# Mutations in a nanobody directed at a DUF1643 domain-containing protein

The target was a DUF1643 domain-containing protein from Eubacteriales.

Target sequence: MSMANTIETNSTVKTTAVFSKNRKDRYLLKAEWDSNKKSFAIIMTFPSSADELTLNQTTMLVSNEAIKNDFGSVSIVNVFSSINNEAPKIDKTNTSIVMRECENADTIIVAYGRNTSHEEEKRTF

Starting nanobody, numbered sequentially rather than by an antibody scheme: QVQLVESGGGLVQTGDSLRLSCAASGRNFRIILMGWFRQAPGKERELVAAISTSDGTTYYADFAKGRFTISRDNAKNMLYLRMSSLKPEDTAVYYCAALVLERTGGSKTIDWYWGQGTQVTVSS

Modelled complex:
Amino acid sequence: MSMANTIETNSTVKTTAVFSKNRKDRYLLKAEWDSNKKSFAIIMTFPSSADELTLNQTTMLVSNEAIKNDFGSVSIVNVFSSINNEAPKIDKTNTSIVMRECENADTIIVAYGRNTSHEEEKRTF
Amino acid sequence: QVQLVESGGGLVQTGDSLRLSCAASGRNFRIILMGWFRQAPGKERELVAAISTSDGTTYYADFAKGRFTISRDNAKNMLYLRMSSLKPEDTAVYYCAALVLERTGGSKTIDWYWGQGTQVTVSS
């Protein structure tokens, strides 16, 4: 009786994180939930503390906006790869991964600082 | 493609101030971040300061904090570095750099672009 008025739905999200061996740099945080939909990349300044399992508020906001706009994946990359913005340097590995993710994305958003979550559409390339 | 042209270098004395300028030009590109880097003889190129193109957030190397100020004129794609209280250790070639997103033949590319550099020499 109670089961007749319910519906069960399921979802799978594949998350990927790419770190340096010492984990002081994060080069990529990616979530994919529908390979048949458009891909979305966002460029931020410094990586957050999030990883492929541990989300933070920024990661959730970006992912939810991508879902709302009918994207099937989001790639989060950064201008500088150092976690906690320690001694930022240009890292060739980071540049290569940023380039790859941006080349593969259907939409690229540039987002800097604390005000970027509500301005992402204004920075679309 | 983007071109970056620095100006404002020269020979100055310890304690002097100097302002560097960088003009960015070209078509079909978007600058994501601009910055100043420097390279002294025998040393690796190092970040001096960077500025976000979206909200003006700045980043400074420790040696630059309190002495150098980065700023940008977003409308003209001009980048500035005001350097004060200069020391002989600040002697280097200073490079303007930009992380640039370009669209070329339907493809999107992102990479760092560099000016040719401007020499700053600080005598004791």
């Amino acid at each position: 009786m109670s089961m007749a008025n319910t519906i069960e739905t399921n979802s799978t999200v594949k998350t990927t994180a790419v770190f340096s061996k010492n984990r002081k740099d994060r080069y990529l945080l990616k979530a994919e939930w529908d390979s048949n939909k458009k891909s979305f990349a966002i460029i931020m300044t410094f990586p957050s503390s999030a990883d492929e399992l541990t989300l933070n508020q920024t990661t959730m906001l970006v992912s939810n906006e991508a879902i709302k706009n009918d994207f099937g994946s989001v790639s989060i990359v950064n201008v500088f790869s150092s976690i906690n913005n320690e001694a930022p340097k240009i890292d060739k590995t980071n540049t290569s991964i940023v380039m790859r993710e941006c080349e593969n994305a259907d939409t690229i958003i540039v987002a800097y600082g604390r005000n970027t979550s509500h301005e992402e559409e204004k920075r679309t390339f | 493609q983007v071109q970056l042209v620095e100006s404002g270098g020269g020979l100055v004395q310890t304690g002097d101030s100097l302002r560097l300028s960088c003009a960015a030009s070209g078509r079909n590109f978007r600058i994501i971040l601009m910055g100043w880097f420097r390279q002294a003889p025998g040393k690796e190129r190092e970040l001096v300061a960077a500025i976000s193109t979206s909200d003006g957030t700045t980043y400074y190397a420790d040696f630059a904090k309190g002495r150098f100020t980065i700023s940008r004129d977003n409308a003209k794609n001009m980048l500035y570095l005001r350097m004060s209280s200069l020391k002989p250790e600040d002697t280097a070639v200073y490079y303007c750099a930009a992380l640039v997103l370009e669209r070329t033949g339907g493809s999107k590319t992102i990479d760092w672009y560099w000016g040719q550099g401007t020499q700053v020499t600080v005598s004791s």

All structures were computational models of the target with its binder, and all outcomes were predictions drawn from them, not measurements.

## Asp111Ile

In the starting design, the first incumbent, Asp111 of the binder's CDR3 loop rested against target Met99. Replacing it with isoleucine was predicted to be strongly deleterious, and the mutant was discarded. It could not be placed reliably on the target, so no new contacts were available to explain the result. A hydrophobic neighbor was evidently not enough to make isoleucine suitable here.

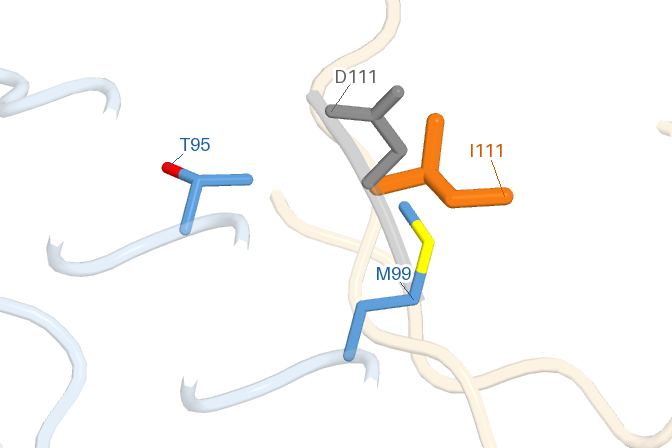
Asp111Ile superimposed on the incumbent's pose near target Thr95 and Met99, with the old side chain gray, the new one orange and target residues blue. The close-ups each come from a single predicted structure, whose polar contacts are dashed; the description keeps to bonds found in a majority of the models.

## Asp111Thr

The same aspartate beside target Met99 was next changed to threonine. This mutation was predicted to be deleterious, though less so than isoleucine, and Asp111 stayed. The binding pose was again uncertain. Threonine and isoleucine both branch at the beta carbon, which restricts the backbone, so both may have disturbed the shape of CDR3.

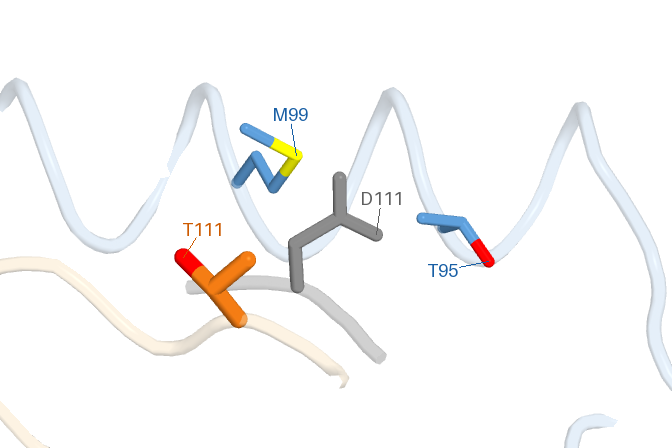
Asp111Thr beside target Thr95 and Met99.

## Ser52Glu/Ser54Glu

Two CDR2 serines, both lying against target Tyr112, became glutamates. The pair was predicted to be beneficial, and the mutant became the incumbent. Both new residues kept the tyrosine contact, while Glu52 added a hydrogen bond to target Thr45 and Glu54 approached the similarly charged target Glu119. The longer reach to Thr45 may have outweighed any repulsion, although this mutant could not separate the two contributions.

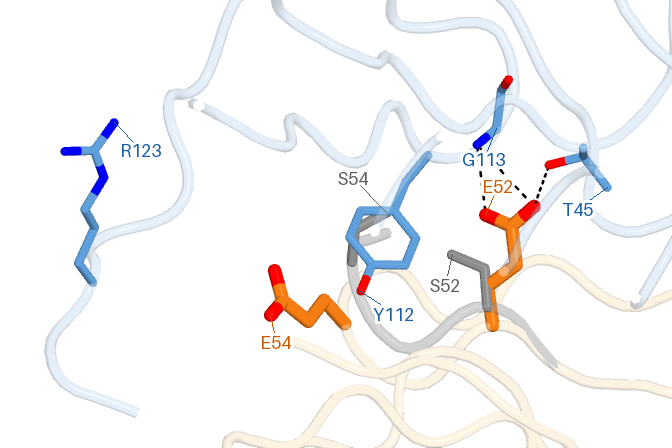
Ser52Glu/Ser54Glu with target Thr45, Tyr112, Gly113 and Arg123.

## Leu33Gly/Tyr59Lys

Leu33 in CDR1, which touched target Val79 and Phe80, became glycine, while Tyr59 in CDR2, which touched target Thr45 and Phe46, became lysine. The predicted effect was deleterious, and neither mutation was kept. Gly33 only grazed Val79, and Lys59 lay against target Phe46 and Pro88. Elsewhere, binder Ala50 met Phe80, binder Glu52 settled against Thr45, and target Met99 exchanged binder Ile110 for Thr109 as its partner. These adjustments probably failed to replace the nonpolar surface of the leucine, the tyrosine or both.

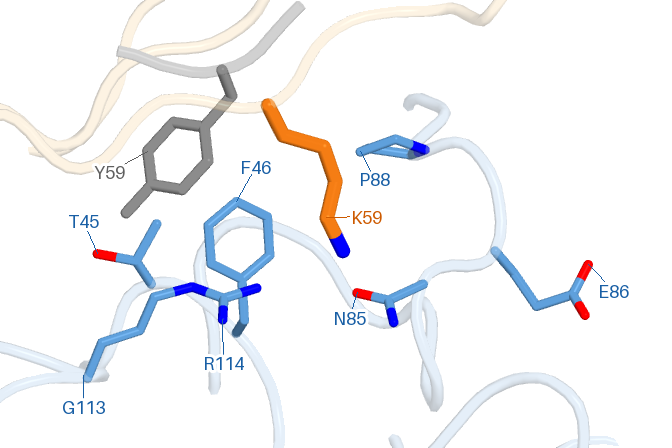
Tyr59Lys among target residues including Thr45, Phe46 and Pro88.

## Ile32Val

Ile32 in CDR1 sat against target Val110, and mutation to valine shortened it by one carbon. The change was predicted to be neutral, so the incumbent stood. Val32 still reached Val110, and its backbone formed a hydrogen bond to target Tyr112. Binder Arg30 also gained a hydrogen bond to the backbone of target Thr124, and binder Leu101 met target Ile43. The extra carbon seemed dispensable when a branched hydrophobic side chain remained.

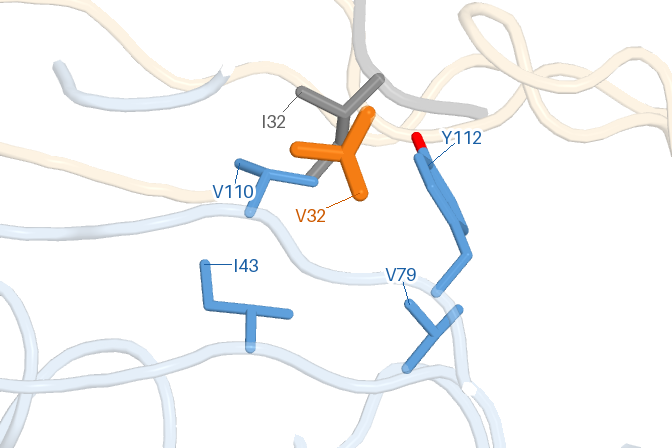
Ile32Val with target Ile43, Val79, Val110 and Tyr112.

## Leu99Phe

Phenylalanine replaced Leu99, a CDR3 residue in contact with target Val79. Predicted to be beneficial, this mutation joined the two glutamates in the incumbent. The ring retained Val79, on a target strand, and also reached Val98, on a target helix. The larger side chain probably filled the hydrophobic space between the two valines more completely.

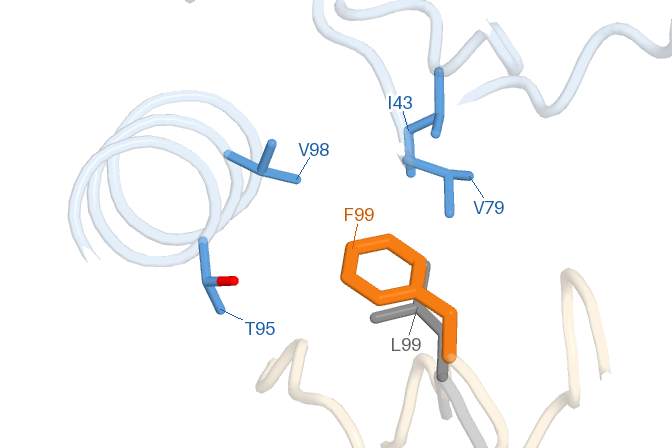
Leu99Phe amid target Ile43, Val79, Thr95 and Val98.

## Thr53Trp

Thr53 in CDR2, which only brushed target Tyr112, was changed to tryptophan. The mutation was predicted to be beneficial and was carried forward. Yet Trp53 made equally slight contact with Tyr112, and binder framework residue Leu47 lost its contact with target Phe80. The contacts did not explain the improvement.

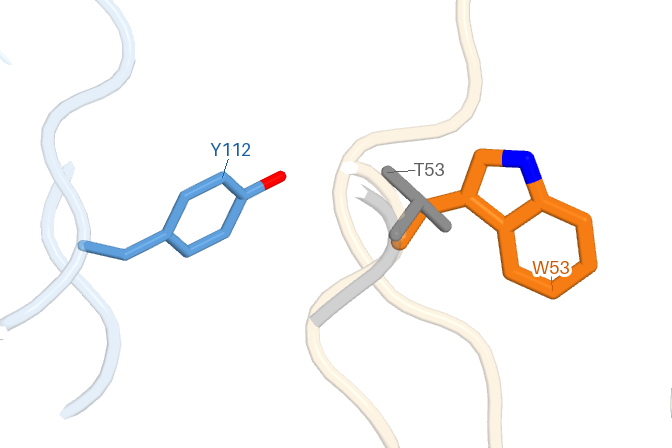
Thr53Trp near target Tyr112.

## Glu54Asp/Arg103Lys

This mutant shortened Glu54 in CDR2 to aspartate and exchanged Arg103 in CDR3 for lysine. In the incumbent, Glu54 now touched target Tyr112 and formed a salt bridge with target Arg123, while Arg103 leaned on target Phe125. Together the mutations were predicted to be neutral, and they were not adopted. All those contacts survived, and Lys103 added a hydrogen bond to the Phe125 backbone. With both charges preserved, the exact side-chain lengths appeared to matter little.

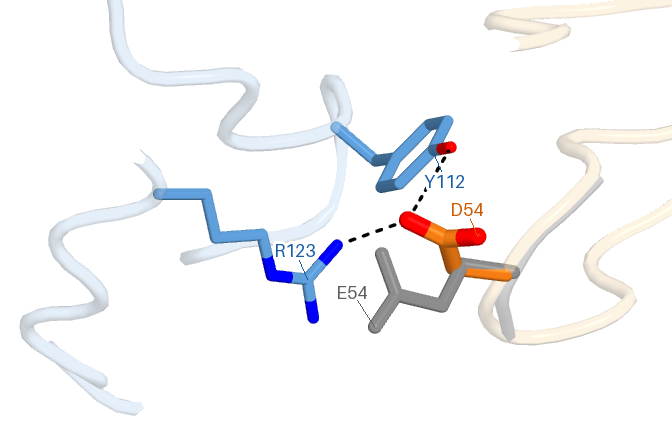
Glu54Asp with target Tyr112 and Arg123.

## Trp112Ile

Isoleucine took the place of the binder's Trp112, a CDR3 residue spanning target Val79, Phe80 and Ile90. A strongly deleterious effect was predicted, and the tryptophan was retained. Ile112 made only glancing contact with Ile90. Binder Phe99 left target Val98 and met Phe80 and Ile90, while binder Leu47 regained Phe80. Binder Leu33 lost Val79, and binder Ile110 lost target Cys102. The broad indole ring seemed both to cover this hydrophobic patch and to hold its neighbors in place, which the smaller isoleucine could not do.

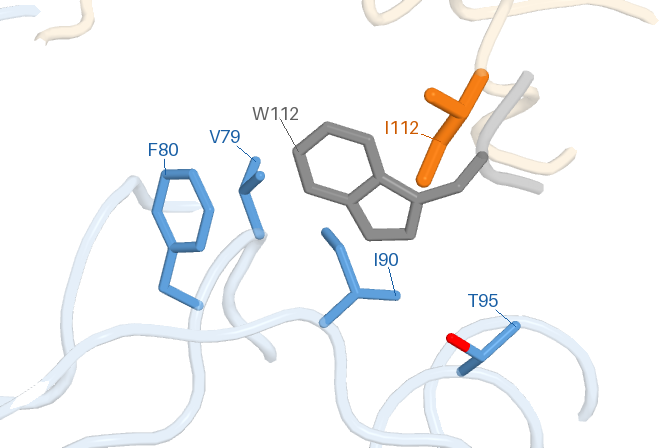
Trp112Ile facing target Val79, Phe80, Ile90 and Thr95.

## Arg30Gln/Asp111Ser

Arg30 in CDR1 became glutamine, and Asp111 in CDR3 became serine. The arginine had lain against target Val110, Phe125 and the likewise positive Arg123, whereas the aspartate by now only skimmed target Thr95. The combination was predicted to be neutral and left the incumbent in place.

Gln30 kept only Phe125, and Ser111 remained marginally in touch with Thr95. Binder Ile110 gained target Met99, but binder Ile32 lost its backbone hydrogen bond to target Tyr112. Relief of charge repulsion may have offset the lost contacts. The tolerance of unbranched serine, at least in this pairing, suggested that isoleucine and threonine had suffered at position 111 more from their shape than from their lack of charge.

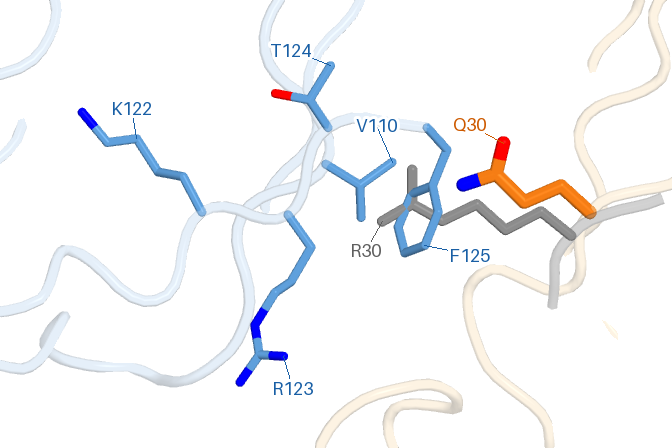
Arg30Gln with target Val110, Lys122, Arg123, Thr124 and Phe125.

## Ala50Leu/Thr57Asp

Within CDR2, leucine replaced Ala50, which touched target Phe80, and aspartate replaced Thr57, which scarcely reached target Arg114. The prediction was neutral, and both mutations were set aside. Leu50 stayed on Phe80, while Asp57 found no consistent partner. The backbones of binder Trp53 and Glu54 gained hydrogen bonds to target Tyr112, but binder Tyr59 lost target Thr45. The added bulk and charge may have brought little because neither side chain engaged a new target residue.

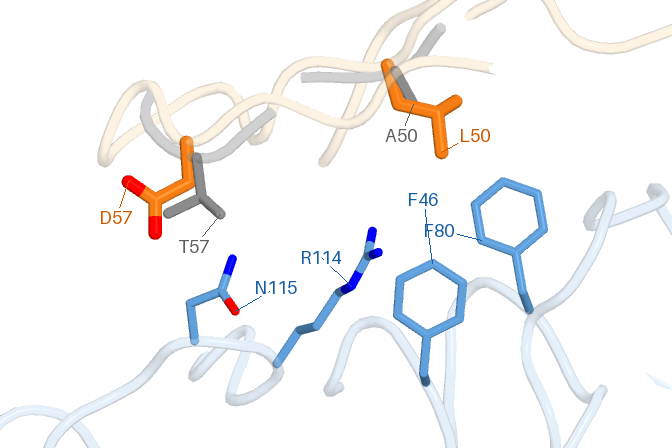
Ala50Leu/Thr57Asp with target Phe46, Phe80, Arg114 and Asn115.

## Ile110Arg

Ile110 in CDR3, seated against Val98 and Cys102 of a target helix, was mutated to arginine. This was predicted to be strongly deleterious, and the mutant was rejected. Arg110 kept both contacts and extended to target Ile43 and Ile108, while binder Phe99 lost Val98. The arginine thus touched more of the target, but its partners were nonpolar. Burying a charge without a compensating group probably cost more than the extra contact returned.

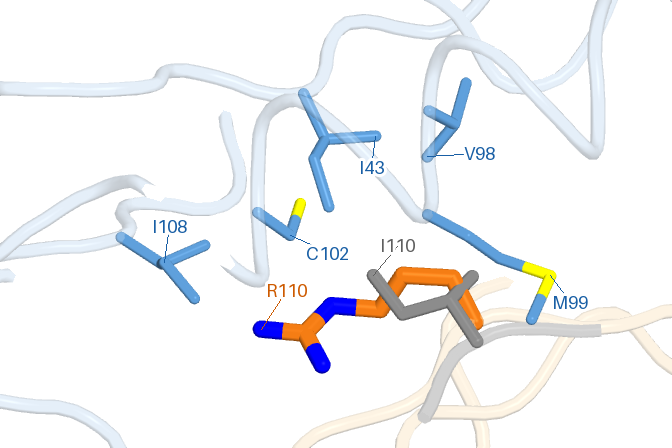
Ile110Arg among target Ile43, Val98, Met99, Cys102 and Ile108.

## Ile32Thr/Tyr59Arg

Binder Ile32 became threonine, and binder Tyr59 became arginine. The isoleucine had touched target Val110 and bonded through its backbone to target Tyr112, while the tyrosine had covered target Thr45 and Phe46. The pair was predicted to be strongly deleterious and was dropped.

Thr32 preserved both interactions, but Arg59 retained only Phe46. Binder Leu101 and Asp111 gained contacts with target Ile108 and Met99, respectively. A hydroxyl beside Val110, a charged chain in place of the aromatic ring, or both could have been responsible. Both mutants with a positive residue at position 59 had fared poorly, although each carried another mutation.

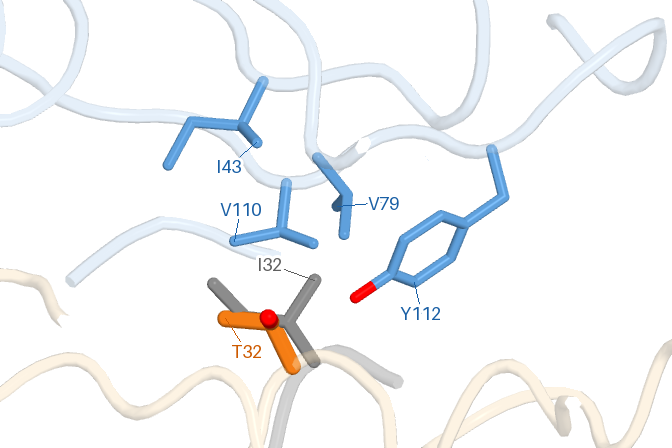
Ile32Thr with target Ile43, Val79, Val110 and Tyr112.

## Asp55Ser

Serine was substituted for Asp55, a CDR2 residue resting on target Tyr112. With the mutation predicted to be neutral, the incumbent was unchanged. Ser55 made only faint contact with the tyrosine, which suggested that neither the charge of the aspartate nor its closer fit contributed much.

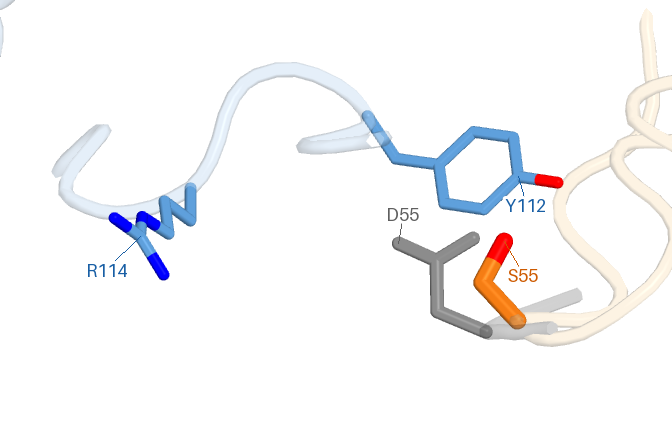
Asp55Ser near target Tyr112 and Arg114.

## Glu54Gly

Mutation to glycine removed the side chain of binder Glu54, which lay against target Tyr112 and paired with the charge of target Arg123. The removal was predicted to be neutral and was not carried forward. The salt bridge disappeared, Gly54 hardly reached Tyr112, and binder Ile32 lost its backbone hydrogen bond to that tyrosine. The bridge therefore seemed dispensable, perhaps because water competed for the charges. This pointed indirectly to Glu52 as the more useful of the two glutamates.

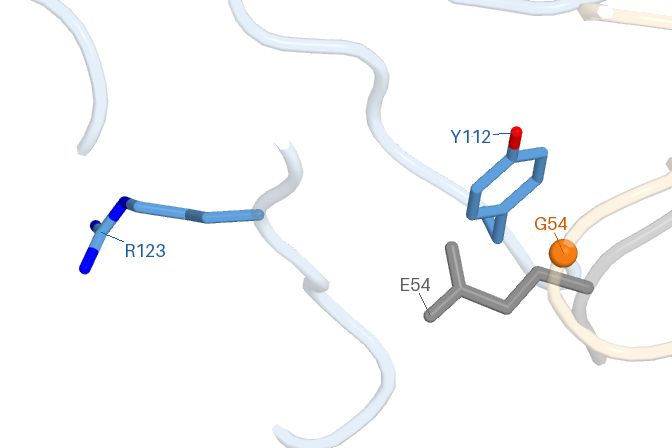
Glu54Gly with target Tyr112 and Arg123.

## Ser52Glu/Thr53Trp/Ser54Glu/Leu99Phe

The best design overall carried these four mutations, which together were predicted to be strongly beneficial relative to the starting nanobody. Its interface was modeled with confidence.

Final sequence: QVQLVESGGGLVQTGDSLRLSCAASGRNFRIILMGWFRQAPGKERELVAAIEWEDGTTYYADFAKGRFTISRDNAKNMLYLRMSSLKPEDTAVYYCAAFVLERTGGSKTIDWYWGQGTQVTVSS

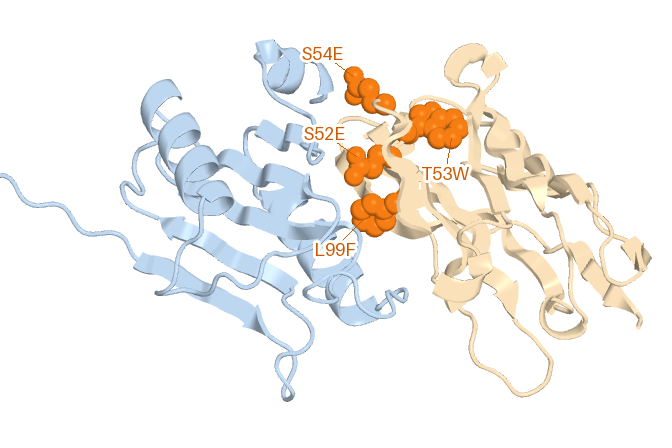
The whole final complex, with the target pale blue, the binder pale orange and the side chains of Ser52Glu/Thr53Trp/Ser54Glu/Leu99Phe as orange spheres.

The predictions favored a binder that covered the target's hydrophobic surface with large nonpolar CDR3 side chains: tryptophan at 112 over target Val79, Phe80 and Ile90, phenylalanine at 99 between target Val79 and Val98, and isoleucine at 110 against target Val98 and Cys102. Less directly, they supported keeping the binder's Leu33, Tyr59 and an isoleucine or valine at 32. In CDR2 they favored tryptophan at 53, for no evident reason, and probably glutamate at 52, within hydrogen-bonding reach of target Thr45. Binder positions 30, 50, 54, 55, 57 and 103 tolerated the alternatives tried.

The changes to avoid, on these predictions, were a smaller aliphatic residue at binder position 112, a positive charge at 110 and a beta-branched residue at 111. Glycine at 33, a polar residue at 32 and a positive residue at 59 were also suspect, although each was tested only as part of a pair.